# A nanobody against an Imm-5-like domain-containing protein

## The starting interface

The starting design was a 113-residue nanobody (VHH) that sat across a loop and the adjoining helices of its target, an Imm-5-like domain-containing protein. Nothing was tested at the bench: the structures and all changes in binding came from computation.

Target sequence: MSDRTTSKPKRKPKVNRDTEPGWRYHRLFAVKAAQEAGRVLAIFEKEHPEDDRPRVAIEAIQAWGDGVRTLGMVEVRRLALDAHAAAREAKTDAARFAARAAGQAVAVWHVPTHAMAVPMYVCKARHALTPKMKGKRTSVD

Starting nanobody: DVQLVESGGGLVQPGGSLRLSCAASESNFFLDRMAWYRQGPGEQRELVAVITDGGNTNYADSVKGRFTISRDNAKNMVYLLMSNLRPEDTAVYYCNRTRLGPWGQGTQVTVSS

Co-folded model of the target and the binder:
Amino acid sequence: MSDRTTSKPKRKPKVNRDTEPGWRYHRLFAVKAAQEAGRVLAIFEKEHPEDDRPRVAIEAIQAWGDGVRTLGMVEVRRLALDAHAAAREAKTDAARFAARAAGQAVAVWHVPTHAMAVPMYVCKARHALTPKMKGKRTSVD
Amino acid sequence: DVQLVESGGGLVQPGGSLRLSCAASESNFFLDRMAWYRQGPGEQRELVAVITDGGNTNYADSVKGRFTISRDNAKNMVYLLMSNLRPEDTAVYYCNRTRLGPWGQGTQVTVSS
Repeated sequence: MSDRTTSKPKRKPKVNRDTEPGWRYHRLFAVKAAQEAGRVLAIFEKEHPEDDRPRVAIEAIQAWGDGVRTLGMVEVRRLALDAHAAAREAKTDAARFAARAAGQAVAVWHVPTHAMAVPMYVCKARHALTPKMKGKRTSVD
Repeated sequence: DVQLVESGGGLVQPGGSLRLSCAASESNFFLDRMAWYRQGPGEQRELVAVITDGGNTNYADSVKGRFTISRDNAKNMVYLLMSNLRPEDTAVYYCNRTRLGPWGQGTQVTVSS
């Protein structure tokens, strides 16, 4: 009994992320990422109330993780790109990092390990809220 | 399934005023960031005003100085006070968290001489 198909890999079955039972941990990572990013969303919205791109990304991945919404790659890519665009347009580092957390959260849909980046951006957003005193900070700004 | 209910629209003359109200269909749904949008005839829906849970606001350039968004957290209500109305403010007005729905039926505002 031998594997004589060595040069012809089989086509993998498509994984339906919306119905696949073996992706239970994937959905749990998505919910946790959404909740973590949600904890700093107010930082962004206080400074950019008119820009809903980070909220839309967070709510999409939350709804997917809760099993109440489907998502596809094209939509996820758009949501992530829009959240990162909001970060690039942010006026402060705190708002920028909050929007980055949102973009990383929705990216969990296609790569669960993006969930590891979300707490980092949450921490950066909260740290950036500490006011810098003019003239007392001598490090590279 | 929570629905957002808009009210307070009507027919007014240019220069007139209206106050729109936004309520959730369920009393246990707390309104956080909320925004008013409008859609004029043949136009895409556009953001008019936004208010955060903490009271921070922003307005479209076309309505600055004429419209005031506000909230009453005790009543779980968000309002849009529209003053000095112009014919170009004619639209169906909607409230929502984001531009992506789901949408309520909206409330019609018609400004005509």

Residues are numbered sequentially along each chain, without an antibody numbering scheme.

The site was rich in charge. The target's loop contributed P49, E50 and D51, and its helices contributed E45, K46, D52, R55, V56 and E59. From the binder's CDR1, D32 formed a salt bridge with target R55, while R33 paired with target E45 and hydrogen-bonded to the backbone of P49. In CDR2, V50 and N58 lay against target P49, T52 against E45, and N56 against K46. Framework residue L47 met target E50.

In CDR3, R97 and R99 formed salt bridges with target E59 and D52, respectively. Between them, binder T98 rested on target D52, R55 and V56, and binder L100 also touched that valine.

Each mutant was built on, and compared with, the best design so far, called the template. Mutations always refer to the binder.

## CDR2 and the flank of CDR1

N56->L was predicted to impair binding severely. The binder's asparagine had rested against target K46, and with leucine in this CDR2 position the nanobody could no longer be placed with confidence. Leucine is similar in size but lacks the polar amide, which may be a better neighbor for a lysine on a charged surface. The starting design remained the template.

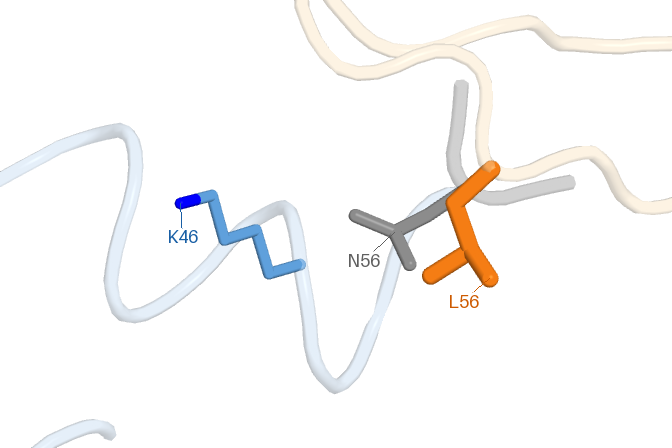
N56->L beside target K46, with the old side chain in gray, the new one in orange and the target's residue in blue. In every panel, a dashed line is a polar contact in that particular model; some don't hold up in repeat predictions, and the text doesn't count them.

F30->I, in CDR1, was predicted to improve binding. Neither phenylalanine nor isoleucine kept a steady contact with the target, so the contacts did not explain the gain. A smaller, branched side chain might have helped CDR1 settle in a way that suited the nearby binder residues D32 and R33, but that was conjecture. I30 was carried forward.

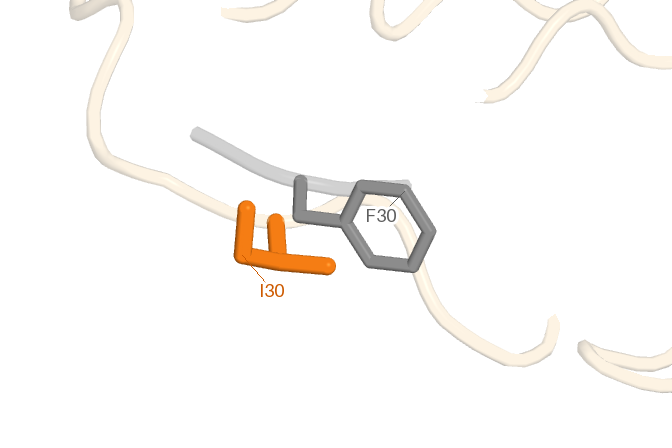
F30->I, with no target residue close enough to be drawn.

The calculation favored D53->G + T57->W, both in CDR2, and this mutant became the template. Binder position 53 had no lasting contact before or after, and position 57 only grazed target P49 with either side chain. The visible change came next door, where binder N58 stopped lying against target P49 and E50 and instead hydrogen-bonded to E50. Glycine could have freed the backbone or helped by removing a negative charge near an acidic site, and tryptophan could have nudged its neighbor. Neither mutation could be credited alone.

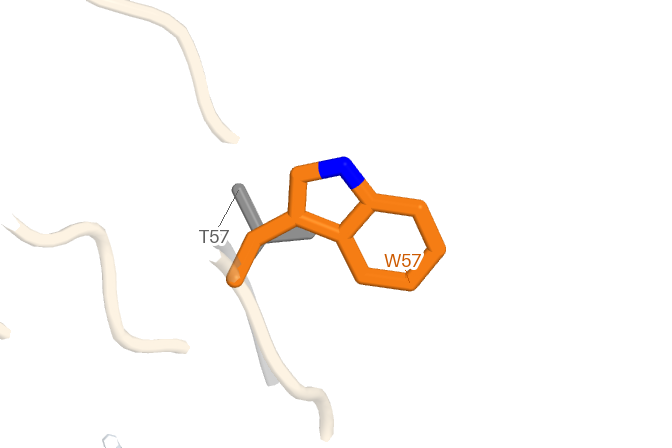
T57->W, with no target residue near enough to appear.

## The arginines of CDR1 and CDR3

R33->P + R97->L was predicted to bind far worse. In the template, binder R33 hydrogen-bonded to the backbone of target P49 and lay against D52 and R55, while binder R97 formed a salt bridge with target E59. The mutant had no reliable bound arrangement. Neither new side chain can donate a hydrogen bond or pair with a carboxylate, and proline also restricts the backbone. Either loss could have been responsible, and both arginines were retained.

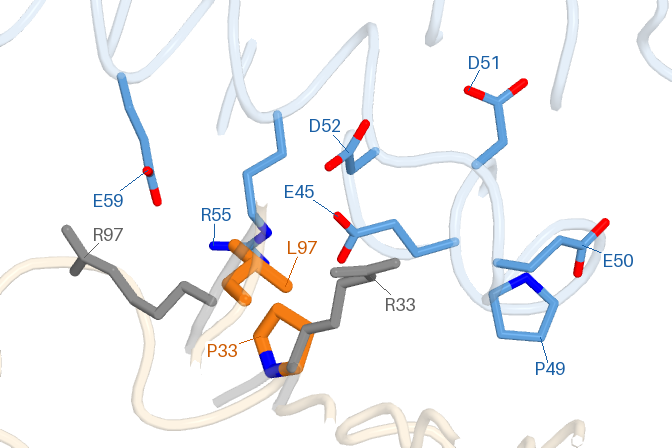
R33->P + R97->L laid onto the template's pose, with target residues including P49, D52, R55 and E59.

## Aliphatic side chains in CDR2 and CDR3

W57->L + L100->I was predicted to bind better. Binder L57 skimmed target P49 as the tryptophan had, and binder I100 kept the leucine's contact with target V56. Elsewhere, binder N58 returned to target P49 and gave up its hydrogen bond to E50, and binder V50 lost contact with E50.

Evidently neither the large ring at 57 nor that hydrogen bond was essential for a favorable prediction. Isoleucine, which branches closer to the backbone than leucine, may have fitted the target's valine more closely, but the two mutations were not separated. Both entered the template.

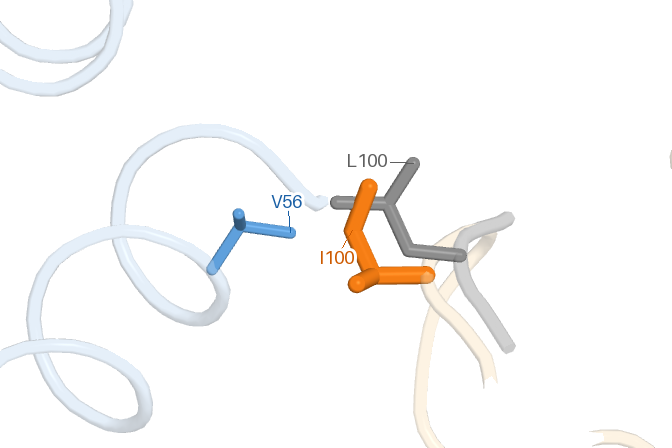
L100->I next to target V56.

## Salt bridges to target R55 and E59

D32->E left predicted binding essentially unchanged. The longer glutamate formed the same salt bridge with target R55 that aspartate had made. This suggested that the CDR1 position had some latitude in reach when the negative charge was preserved. The template kept D32.

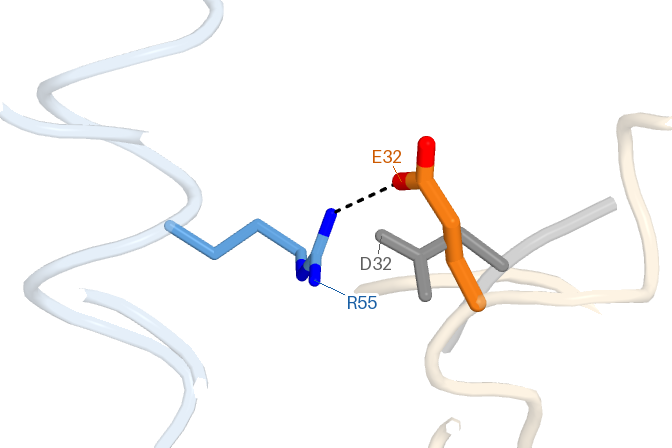
D32->E shown with target R55.

R97->K was disfavored by the calculation. The binder's arginine had both lain against target E59 and formed a salt bridge with it. Lysine lost those interactions, yet still sat close to the like charge of target R55. Arginine reaches farther and spreads its hydrogen-bond donors over a broad, flat group, which probably let it engage the glutamate where lysine could not. Positive charge alone did not suffice, and R97 stayed.

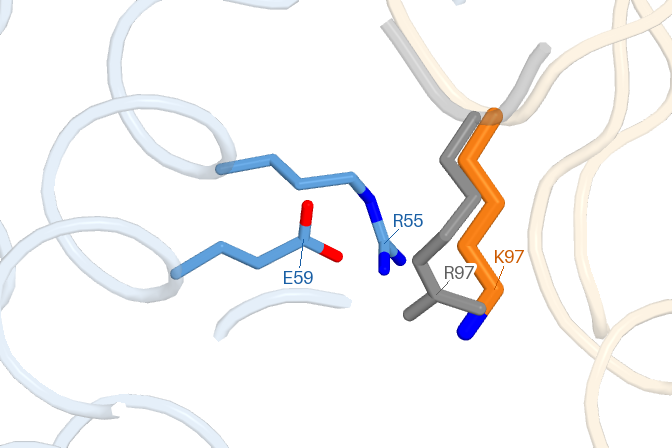
R97->K with target R55 and E59.

## The target's P49 loop and nearby aspartates

For N58->F, the prediction was an improvement in binding. The binder's CDR2 asparagine had lain against target P49 and E50, and phenylalanine met the same residues. The partners were unchanged, so the gain probably came from the quality of the fit. An aromatic face suits the nonpolar ring of a proline and can also cover the methylene groups of a glutamate. F58 joined the template.

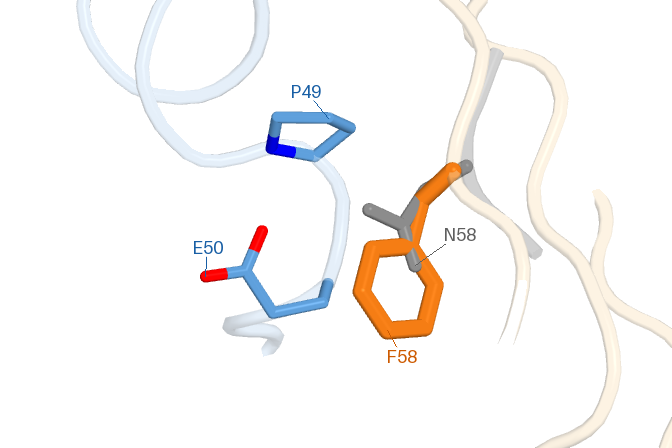
N58->F beside target P49 and E50.

F58->Y + R99->I was strongly disfavored by the calculation. Tyrosine preserved the contacts with target P49 and E50. In CDR3, binder R99 had rested against target D52 and formed salt bridges with both D52 and D82, whereas isoleucine kept only the backbone hydrogen bond to D52. Leaving those aspartates without their positive partner was the likelier cause, although a cost from the tyrosine hydroxyl could not be excluded. Neither mutation was kept.

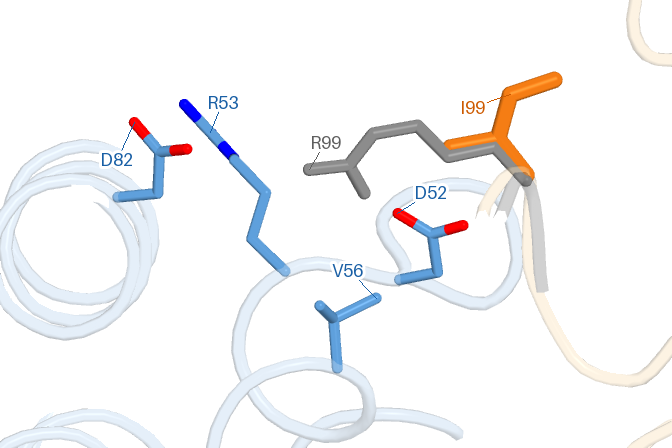
R99->I with target D52, R53, V56 and D82.

## CDR3 on the helix and CDR2 on the loop

T98->R + I100->V was predicted to impair binding greatly, and the template stood. Binder T98 had nestled against target D52, R55 and V56, with binder I100 also touching V56. No dependable pose emerged for the mutant. Arginine would put a long, positive side chain beside target R55, and valine would offer less nonpolar surface to target V56. Their shares of the loss were unknown.

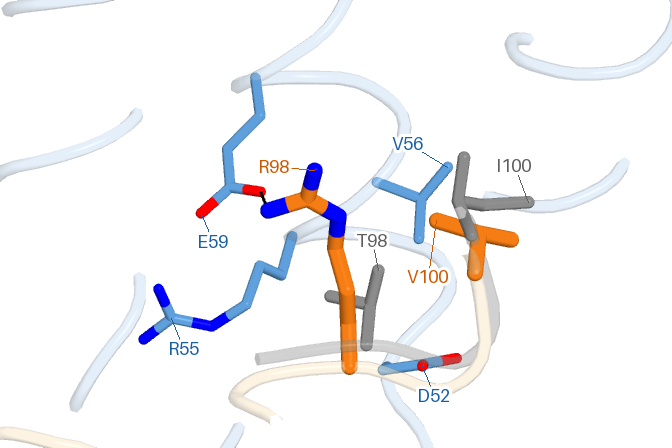
T98->R + I100->V with target D52, R55, V56 and E59.

Much worse binding was predicted for T52->R + F58->Q. In the template, binder T52 touched target E45 and P49, and binder F58 covered P49 and E50. With both CDR2 residues changed, the position of the nanobody became uncertain. Arginine might seem a natural partner for target E45, but it may have been too bulky for the threonine's space, while glutamine removed the aromatic face from the proline. The pair was discarded.

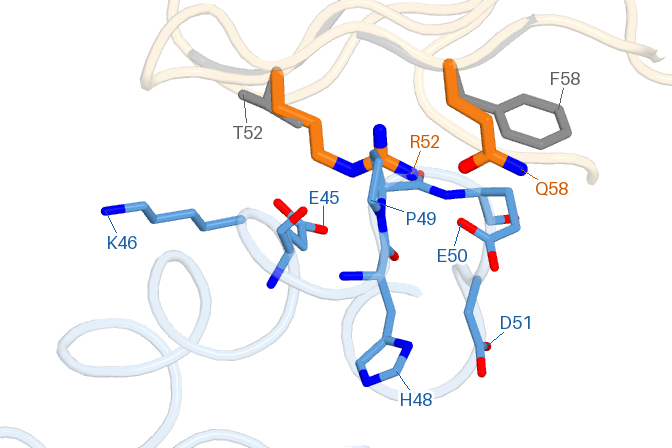
T52->R + F58->Q superimposed on the template's pose, with target residues including E45, K46, P49 and E50.

The calculation heavily disfavored F58->R + T98->E, which was also set aside. The template's contacts from F58 to target P49 and E50, and from T98 to target D52, R55 and V56, gave way to an unresolved pose. On paper, each new charge had a partner: target E50 for the arginine and target R55 for the glutamate. However, the glutamate would also lie near target D52, and both mutations put long, charged groups where uncharged ones had fitted closely.

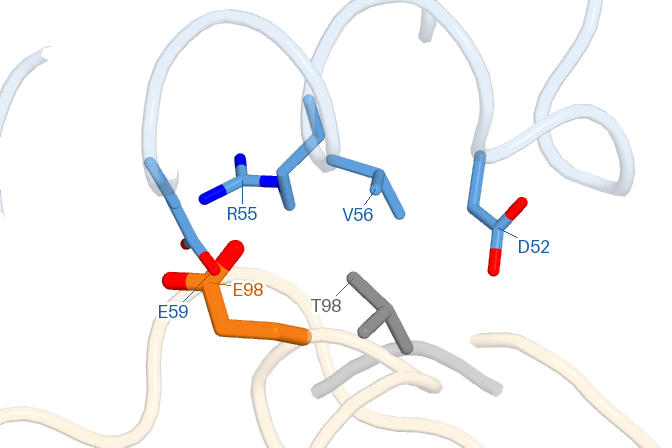
T98->E overlaid on the template's pose, among target D52, R55, V56 and E59.

T98->P was predicted to bind far worse. The threonine's fit against target D52, R55 and V56 was not replaced by any well-defined binding mode. This single mutation showed that being compact and uncharged was not enough. Proline lacks both the hydroxyl and the backbone NH, and it may have bent CDR3 just where binder R97 and R99 needed to reach their partners. The template was unchanged.

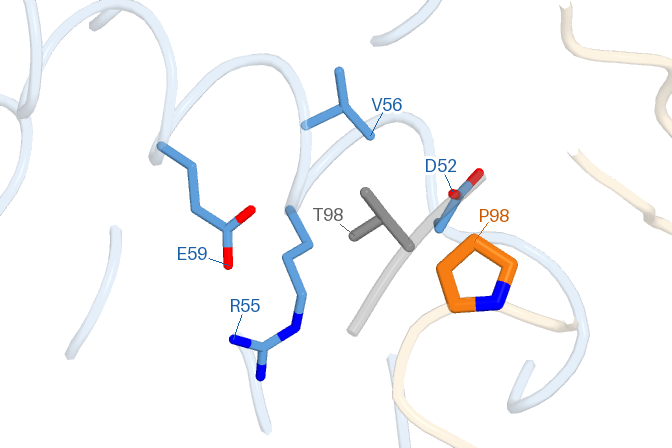
T98->P with target D52, R55, V56 and E59.

T98->K likewise brought a large predicted impairment of binding. The mutant could not be confidently seated on the target, despite the chance of pairing lysine with target D52. Lysine may have crowded the threonine's niche and been repelled by target R55. Taken together, the mutants at 98 suggested a position sensitive to both side-chain size and backbone shape, so T98 was retained.

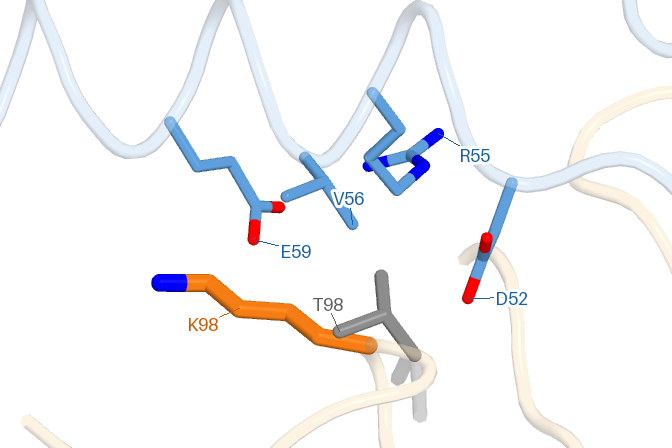
T98->K placed on the template's pose, with target D52, R55, V56 and E59.

## The arginines around target D52

R33->K + R99->N was predicted to weaken binding sharply and was not adopted. Binder R33 had hydrogen-bonded to the backbone of target P49 and lain against D52 and R55, despite sharing the charge of R55. Binder R99 had bridged target D52 and D82. Without these arginines, no convincing complex was found. Lysine kept the charge but lost the flat guanidinium group, and asparagine was both shorter and neutral. The result agreed with the earlier losses involving these positions, though neither position was ever changed alone.

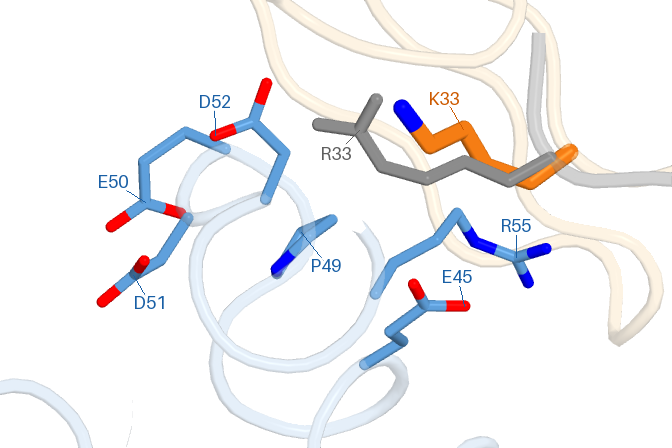
R33->K laid onto the template's pose, with target residues including E45, P49, D52 and R55.

## What the target wants from a binder

The best design overall was the template produced by N58->F. Relative to the start, it carried F30->I + D53->G + T57->L + N58->F + L100->I. It was predicted to bind far better than the starting nanobody, and its interface was modelled with confidence.

Final nanobody: DVQLVESGGGLVQPGGSLRLSCAASESNFILDRMAWYRQGPGEQRELVAVITGGGNLFYADSVKGRFTISRDNAKNMVYLLMSNLRPEDTAVYYCNRTRIGPWGQGTQVTVSS

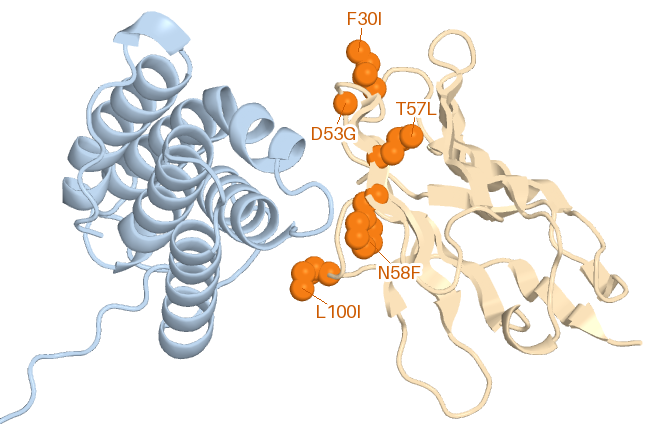
The whole final complex, with the target in pale blue, the binder in pale orange and the side chains that differ from the start as orange spheres.

The predictions favored arginines facing the target's acidic surface: binder R97 for E59, R99 for D52 and D82, and R33 against D52 and the backbone of P49. The evidence was most direct at 97, where even lysine fell short. Opposite target R55, either acidic residue served at binder position 32.

Around these charges, the predictions favored closely fitting, uncharged side chains. These were threonine at binder position 98 against the helix, phenylalanine at 58 over target P49 and E50, and asparagine at 56 beside target K46. Binder L47, V50, T52 and I100 completed the contact surface, though their individual preferences were not isolated. I30, G53 and L57 came with predicted gains while making little or no direct contact.

The changes to avoid, by these predictions, were proline or a long, charged residue at 98, leucine at 56, and loss of the interface arginines. Mutants that added a charge at a closely fitted contact were consistently disfavored, even when the target offered an opposite charge nearby.